Substitutions in a nanobody against a ribonuclease P protein

The target is the ribonuclease P protein component from Pseudomonadota: MAVRVRRLMVRSDFLKVKLGRRASTQSFVVQYLDVEAEDGLAVGFTASTKGVGNAVARNRARRRLKAVFDEVCRLNPDAAGQGKWLVLVAKAPILEIDYKYLVKDMRKALTEAGITC

The starting nanobody, numbered sequentially along its chain: QVQLQESGGGLVQAGGSLRLSCAASERTSRLYSMGWFRQGPGKEREFAAAIDRIDDSTYYADSVKGRFTISRDNDKNTVYLQMNSLKPDDTAVYYCAASGRVLKRGIRDEEKYDYWGQGTQVTVSS

All structures and binding effects reported here are computed predictions, and none were measured.

The first candidate combined R30D in CDR1 with V102I in CDR3, and against the starting design it was predicted to lose on binding. Binder R30 had only grazed target L19, G20 and R21, whereas V102 had rested on target L33 and made a backbone hydrogen bond with D34. The candidate could not be placed reliably on the target, so neither substitution could be singled out.

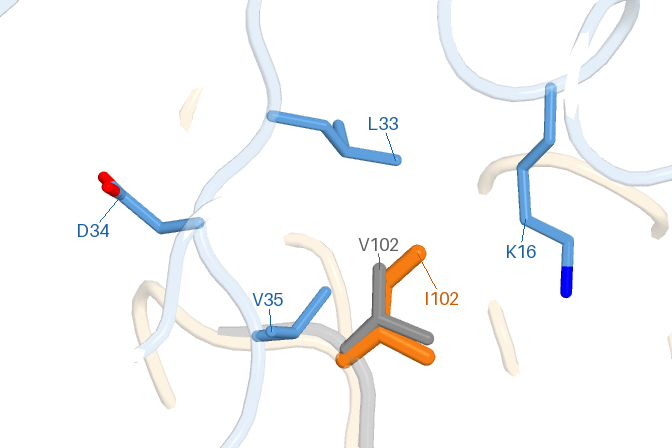
V102I near target K16, L33, D34 and V35, with the old side chain in gray, the new one in orange and target residues in blue. Throughout, dashed lines are the polar contacts of just the one model drawn; the description keeps to bonds found in a majority of the models.

Y32E, in CDR1, was worth a look because it impaired predicted binding. The tyrosine had lain against target L33, and with glutamate the binding arrangement became uncertain. A charged side chain is probably a poor substitute for an aromatic ring beside a leucine, especially with the target's acidic D34 nearby.

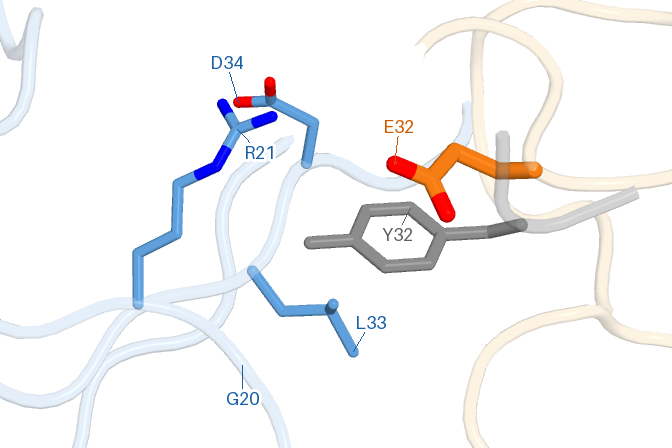
Y32E with target G20, R21, L33 and D34.

The bottom line on R30F, I54L, R101Y and R105A together was that predicted binding was essentially unaffected. In the binder, F30 settled against target R21, L54 in CDR2 added L33 to its contacts with K16 and L19, and Y101 kept the arginine's contacts with D34 and V35. A105 retained a backbone hydrogen bond to target E36 but gave up packing on E38 and a salt bridge with D39. Gains and losses may have cancelled, and the starting design stayed in place.

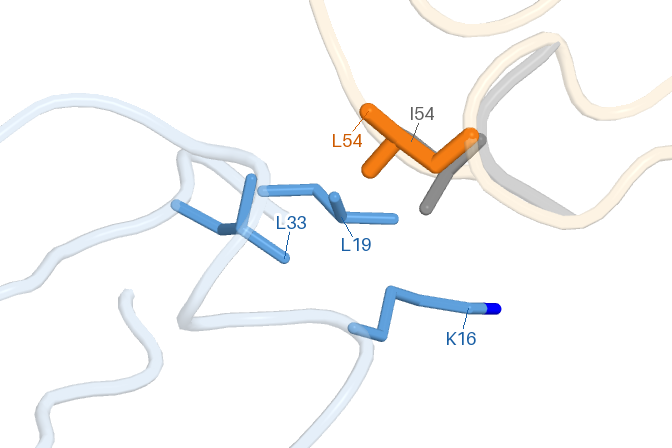
I54L with target K16, L19 and L33.

Combining R30F, K104Q, R105I and K112A gave a probable impairment in the computed binding, with no dependable model of the complex. Binder R105 and K112 had formed salt bridges with target D39 and E38, respectively. Stripping this much positive charge from CDR3 may have suited that acidic stretch badly, though the individual effects were not separable.

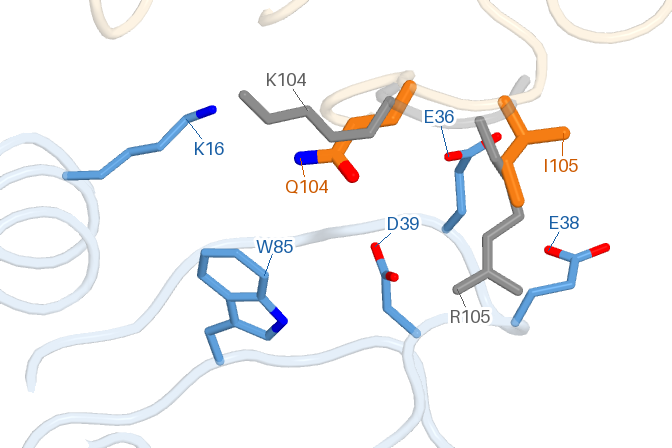
K104Q and R105I with target K16, E36, E38, D39 and W85.

As a result of G106R, in CDR3, a great deal of predicted affinity was lost. The glycine had hydrogen-bonded to target E36 through its backbone, and the candidate had no well-defined binding position. Arginine might seem a natural partner for a glutamate, and the contacts did not explain why it fared so poorly in this sequence.

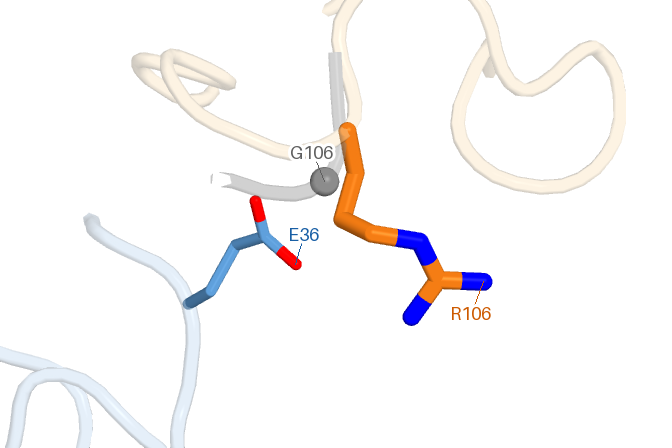
G106R with target E36.

Against the starting design, R101Q with L103R was predicted to lose heavily. Binder R101 had lain along target D34 and V35, and L103 against E36. The modelling did not settle on a complex. Changing both neighbors of binder V102 may have disturbed its backbone pairing with the target.

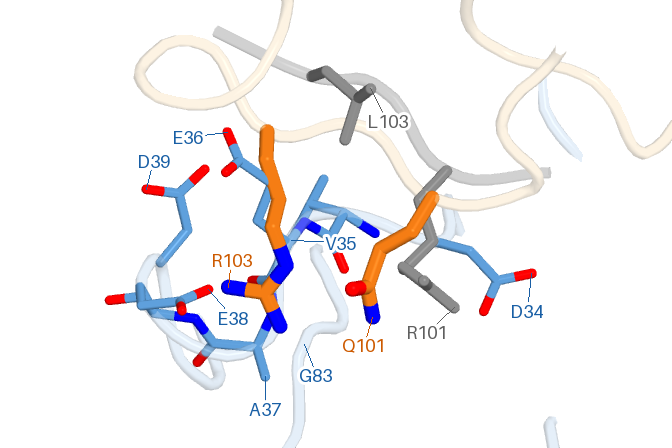
R101Q and L103R, laid onto the earlier design's pose, with target D34 through D39 and G83.

The candidate carrying Y32H, I54L, R101I and K104R merited a look because it impaired computed binding. It altered all three CDRs, including the binder residues resting on target L33, L19 and V35, and its placement was unclear. I54L had already appeared in a tie, which cast some suspicion on the other substitutions without convicting any.

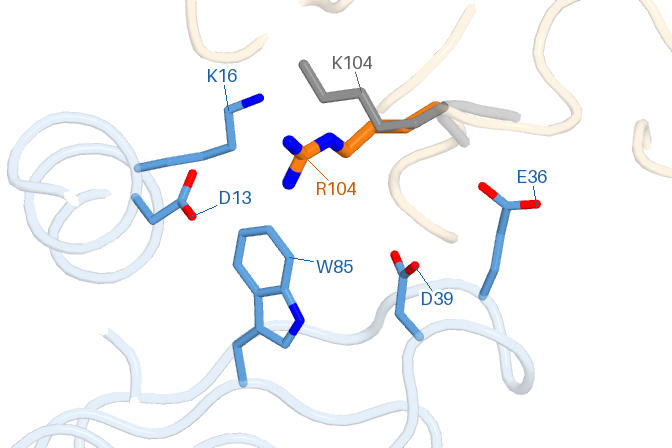
K104R with target D13, K16, E36, D39 and W85.

For R30S with G106R, the bottom line was much poorer predicted binding, again without a trustworthy arrangement. Binder R30 had been marginal to the interface, and G106R alone had produced a similarly large drop. The simplest inference was that serine did nothing to rescue it.

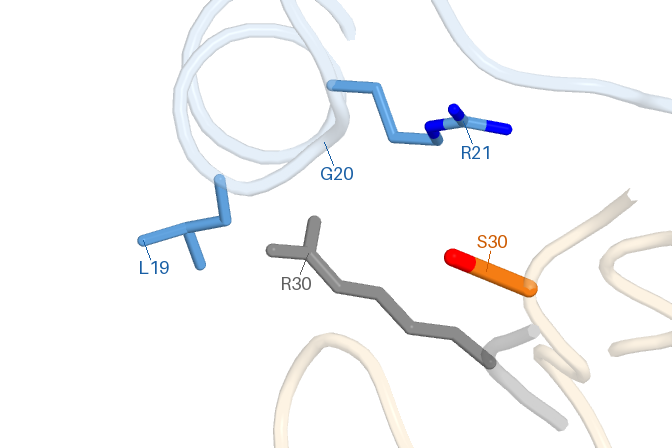
R30S with target L19, G20 and R21.

R105V was a probable impairment, according to the prediction, and left the nanobody's position unresolved. Valine cannot reproduce the arginine's salt bridge with target D39 or its long reach along E38. Charge may not have been the whole story, since alanine had been tolerated here alongside other changes. Valine's branching next to the backbone may also have hindered the hydrogen bond to target E36.

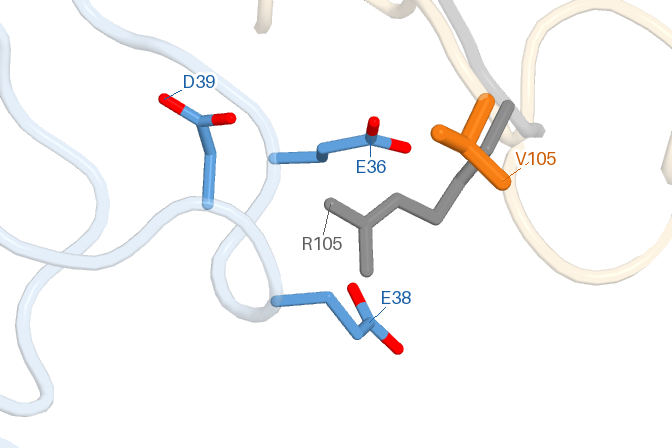
R105V with target E36, E38 and D39.

With K104R alone, predicted affinity was neither gained nor lost to any clear degree. The binder's lysine had sat close to the like charge of target K16. Arginine kept the backbone hydrogen bond to target E36, formed a salt bridge with D39 and leaned on W85. These attractive-looking contacts brought no advantage, so the substitution was not kept.

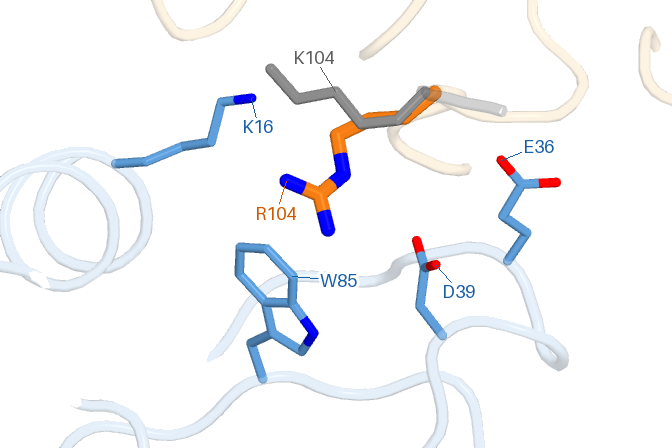
K104R with target K16, E36, D39 and W85.

Against the starting design, the combination of G100D, V102L, K104T and G106L likely tied on computed binding. Binder D100, like the glycine, hardly met target D34. L102 shifted its packing from target L33 to V35 and paired its backbone with both D34 and E36. T104 touched W85 and added a hydrogen bond to E36, while L106 traded its backbone bond for packing on E36 and E38. CDR3 could apparently accommodate considerable change without net benefit.

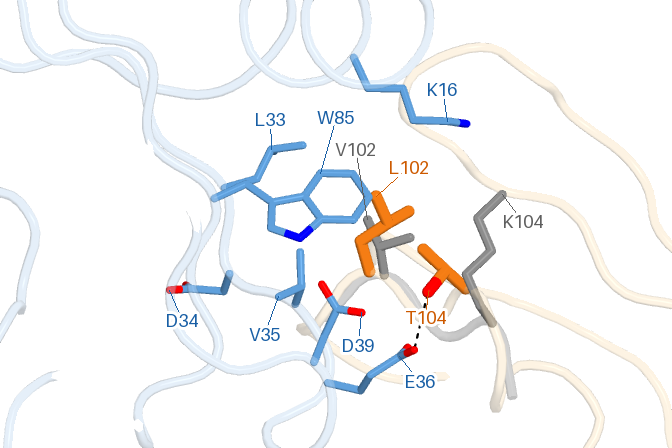
V102L and K104T with target K16, L33, D34, V35, E36, D39 and W85.

K104F was worth a look because it improved predicted binding. Phenylalanine removed the positive charge near target K16, kept the backbone hydrogen bond to E36, and packed against V35, E36 and W85. Nearby, binder V102 gained packing on V35 and backbone pairing with E36, and R101 hydrogen-bonded to the backbone of target G83. An aromatic ring probably suited the nonpolar surface of V35 and W85 better than either basic residue had. This became the best design so far.

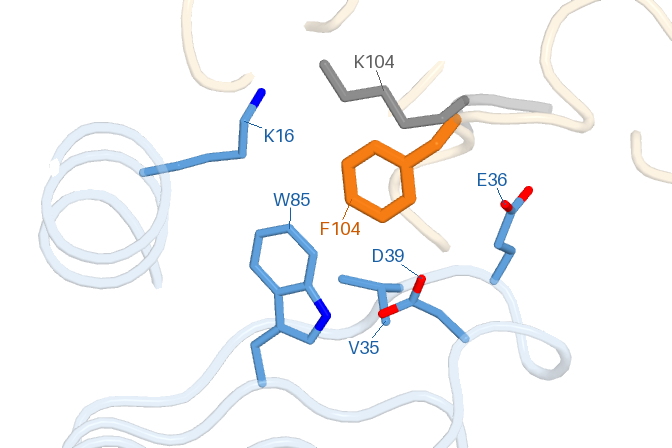
K104F with target K16, V35, E36, D39 and W85.

The bottom line on adding V102I and F104W to that design was far poorer predicted binding. Binder I102 lost the packing on target V35 and the backbone pairing with E36. W104 still reached V35 and W85 and now touched D39, but no longer packed on E36. The bulkier pair may have pushed the loop off the target, and a new salt bridge from binder K112 to E36 did not compensate.

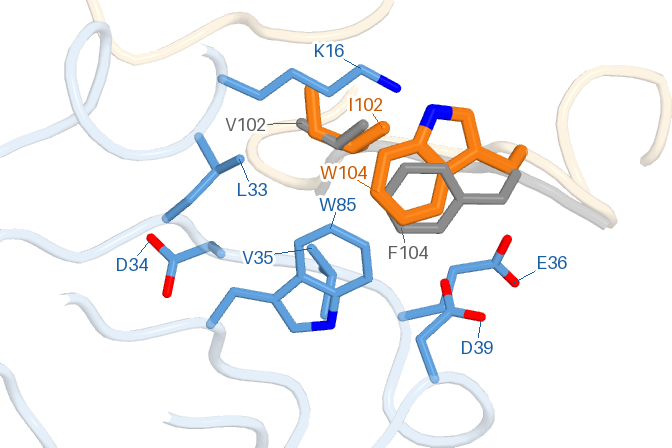
F104W and V102I with target K16, L33, D34, V35, E36, D39 and W85.

R53V with I54V, both in CDR2, was a probable improvement in modelled binding. Binder position 53 had no consistent target contact before or after, and V54 touched target K16, L19 and L33 just as the isoleucine had. The contacts therefore left the gain unexplained. Both substitutions joined K104F in the best design so far.

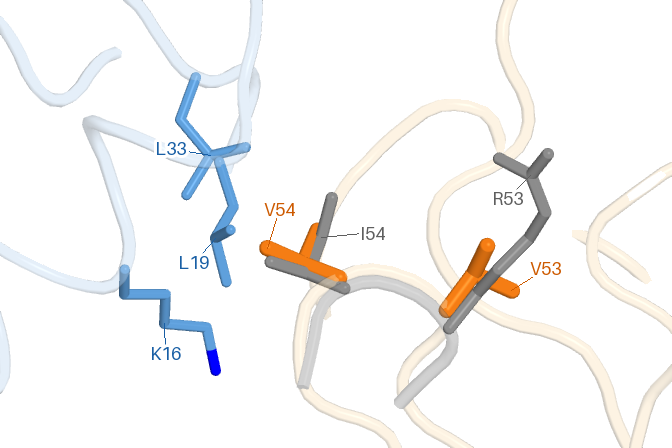
I54V and R53V with target K16, L19 and L33.

As a result of D52Q, also in CDR2, predicted affinity was lost. The aspartate had formed a salt bridge with target K16, whereas glutamine found no stable partner. Binder V54 also lost contact with target L19 and L33, and Y32 with D34. In this setting, the salt bridge probably helped hold CDR2 in place, and nothing replaced it.

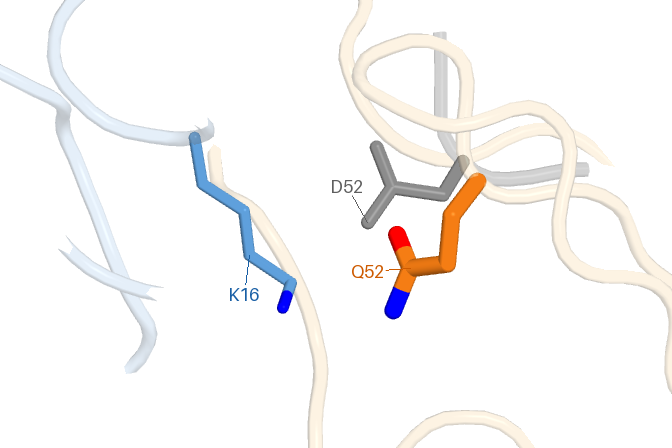
D52Q with target K16.

Against the best design so far, the combination of S33T, D52Q, V102L and G106R was predicted to win. Binder T33, in CDR1, made no lasting target contact. Q52 now hydrogen-bonded to target K16, as did binder S57. L102 kept its backbone pairing and extended its packing from target L33 and V35 to W85, although F104 slipped off V35. R106 retained the backbone bond to E36 and also lay against it.

All four substitutions were carried forward, even though D52Q and G106R had each been detrimental alone. Their effects evidently depended on the surrounding sequence. Leucine's longer reach may have helped, but no candidate isolated it.

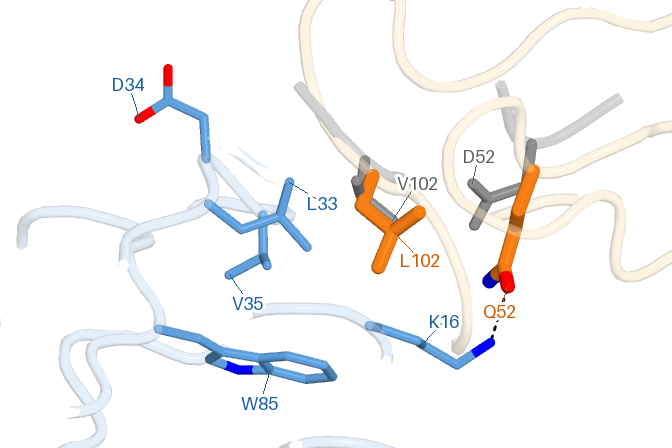
V102L and D52Q with target K16, L33, D34, V35 and W85.

Q52D with F104I deserved a look because it severely impaired predicted binding. Binder D52 restored the salt bridge with target K16, but S57 lost its hydrogen bond there. I104 kept the phenylalanine's partners and added target V35, yet binder L102 lost its packing on L33 and W85. Either substitution could have been responsible, and regaining a salt bridge was clearly no guarantee of improvement.

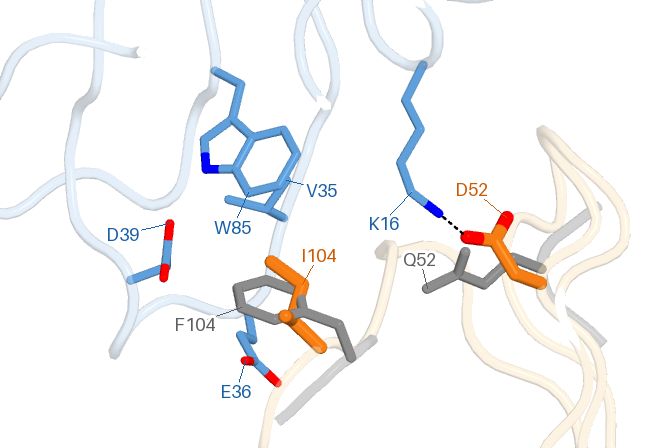
F104I and Q52D with target K16, V35, E36, D39 and W85.

For G100L with F104W, the bottom line was much poorer predicted binding. Binder L100 still only brushed target D34. W104 lost the backbone bond to E36 and the packing on E36 and W85, keeping just a glancing contact with D39. Binder Q52, V54 and S57 all let go of target K16, despite new hydrogen bonds between Y32 and D34. Tryptophan may be too large here, though it was never tested alone.

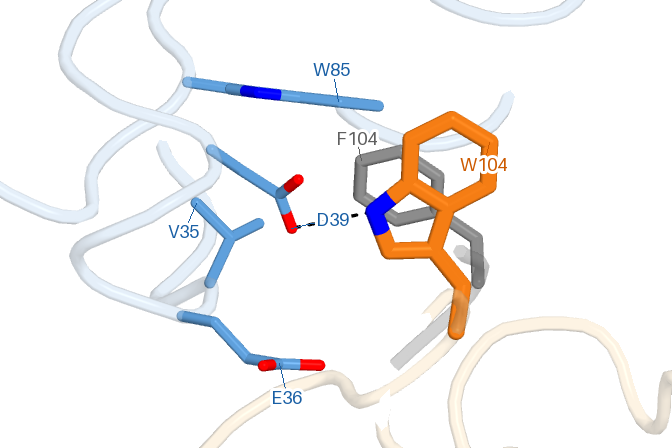
F104W with target V35, E36, D39 and W85.

The best design overall carried S33T, D52Q, R53V, I54V, V102L, K104F and G106R. It was predicted to bind far better than the starting nanobody, with moderate confidence in the modelled interface.

Its sequence was: QVQLQESGGGLVQAGGSLRLSCAASERTSRLYTMGWFRQGPGKEREFAAAIQVVDDSTYYADSVKGRFTISRDNDKNTVYLQMNSLKPDDTAVYYCAASGRLLFRRIRDEEKYDYWGQGTQVTVSS

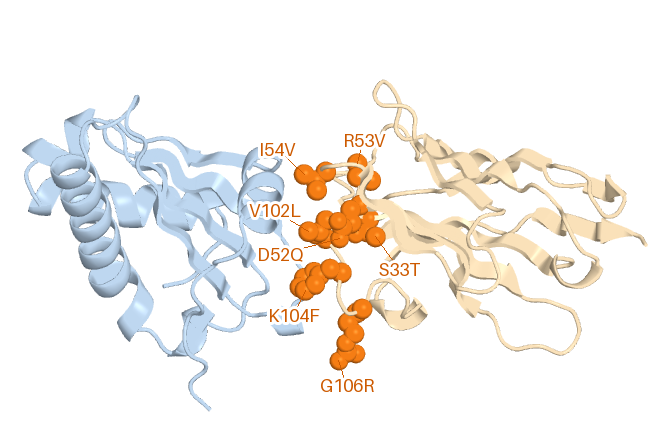
The whole final complex, with the target in pale blue, the binder in pale orange and side chains that differ from the start as orange spheres.

The predictions favor a binder whose CDR3 runs along target L33 to D39, with backbone hydrogen bonds from position 102 to D34 and E36, and from positions 104 to 106 to E36. The clearest side-chain preference is phenylalanine at binder position 104, against target W85. Beside it, position 102 suits valine or, in the final combination, leucine, which covers target L33, V35 and W85. Binder R105 and K112 supply positive charge for target D39 and E38, while R101 lies along D34 and V35.

Outside CDR3, the predictions favor tyrosine at binder position 32 against target L33, and a compact nonpolar residue at 54 against K16 and L19. Target K16 also wants acidic or hydrogen-bonding partners, provided in the end by binder D55, Q52 and S57.

The predictions argue against glutamate at binder position 32 and valine at 105. Isoleucine at 102 and tryptophan or isoleucine at 104 are also suspect, although they appeared only in combinations. Glutamine at 52 and arginine at 106 are favored only in the company of the other final substitutions, and neither should be transferred on its own.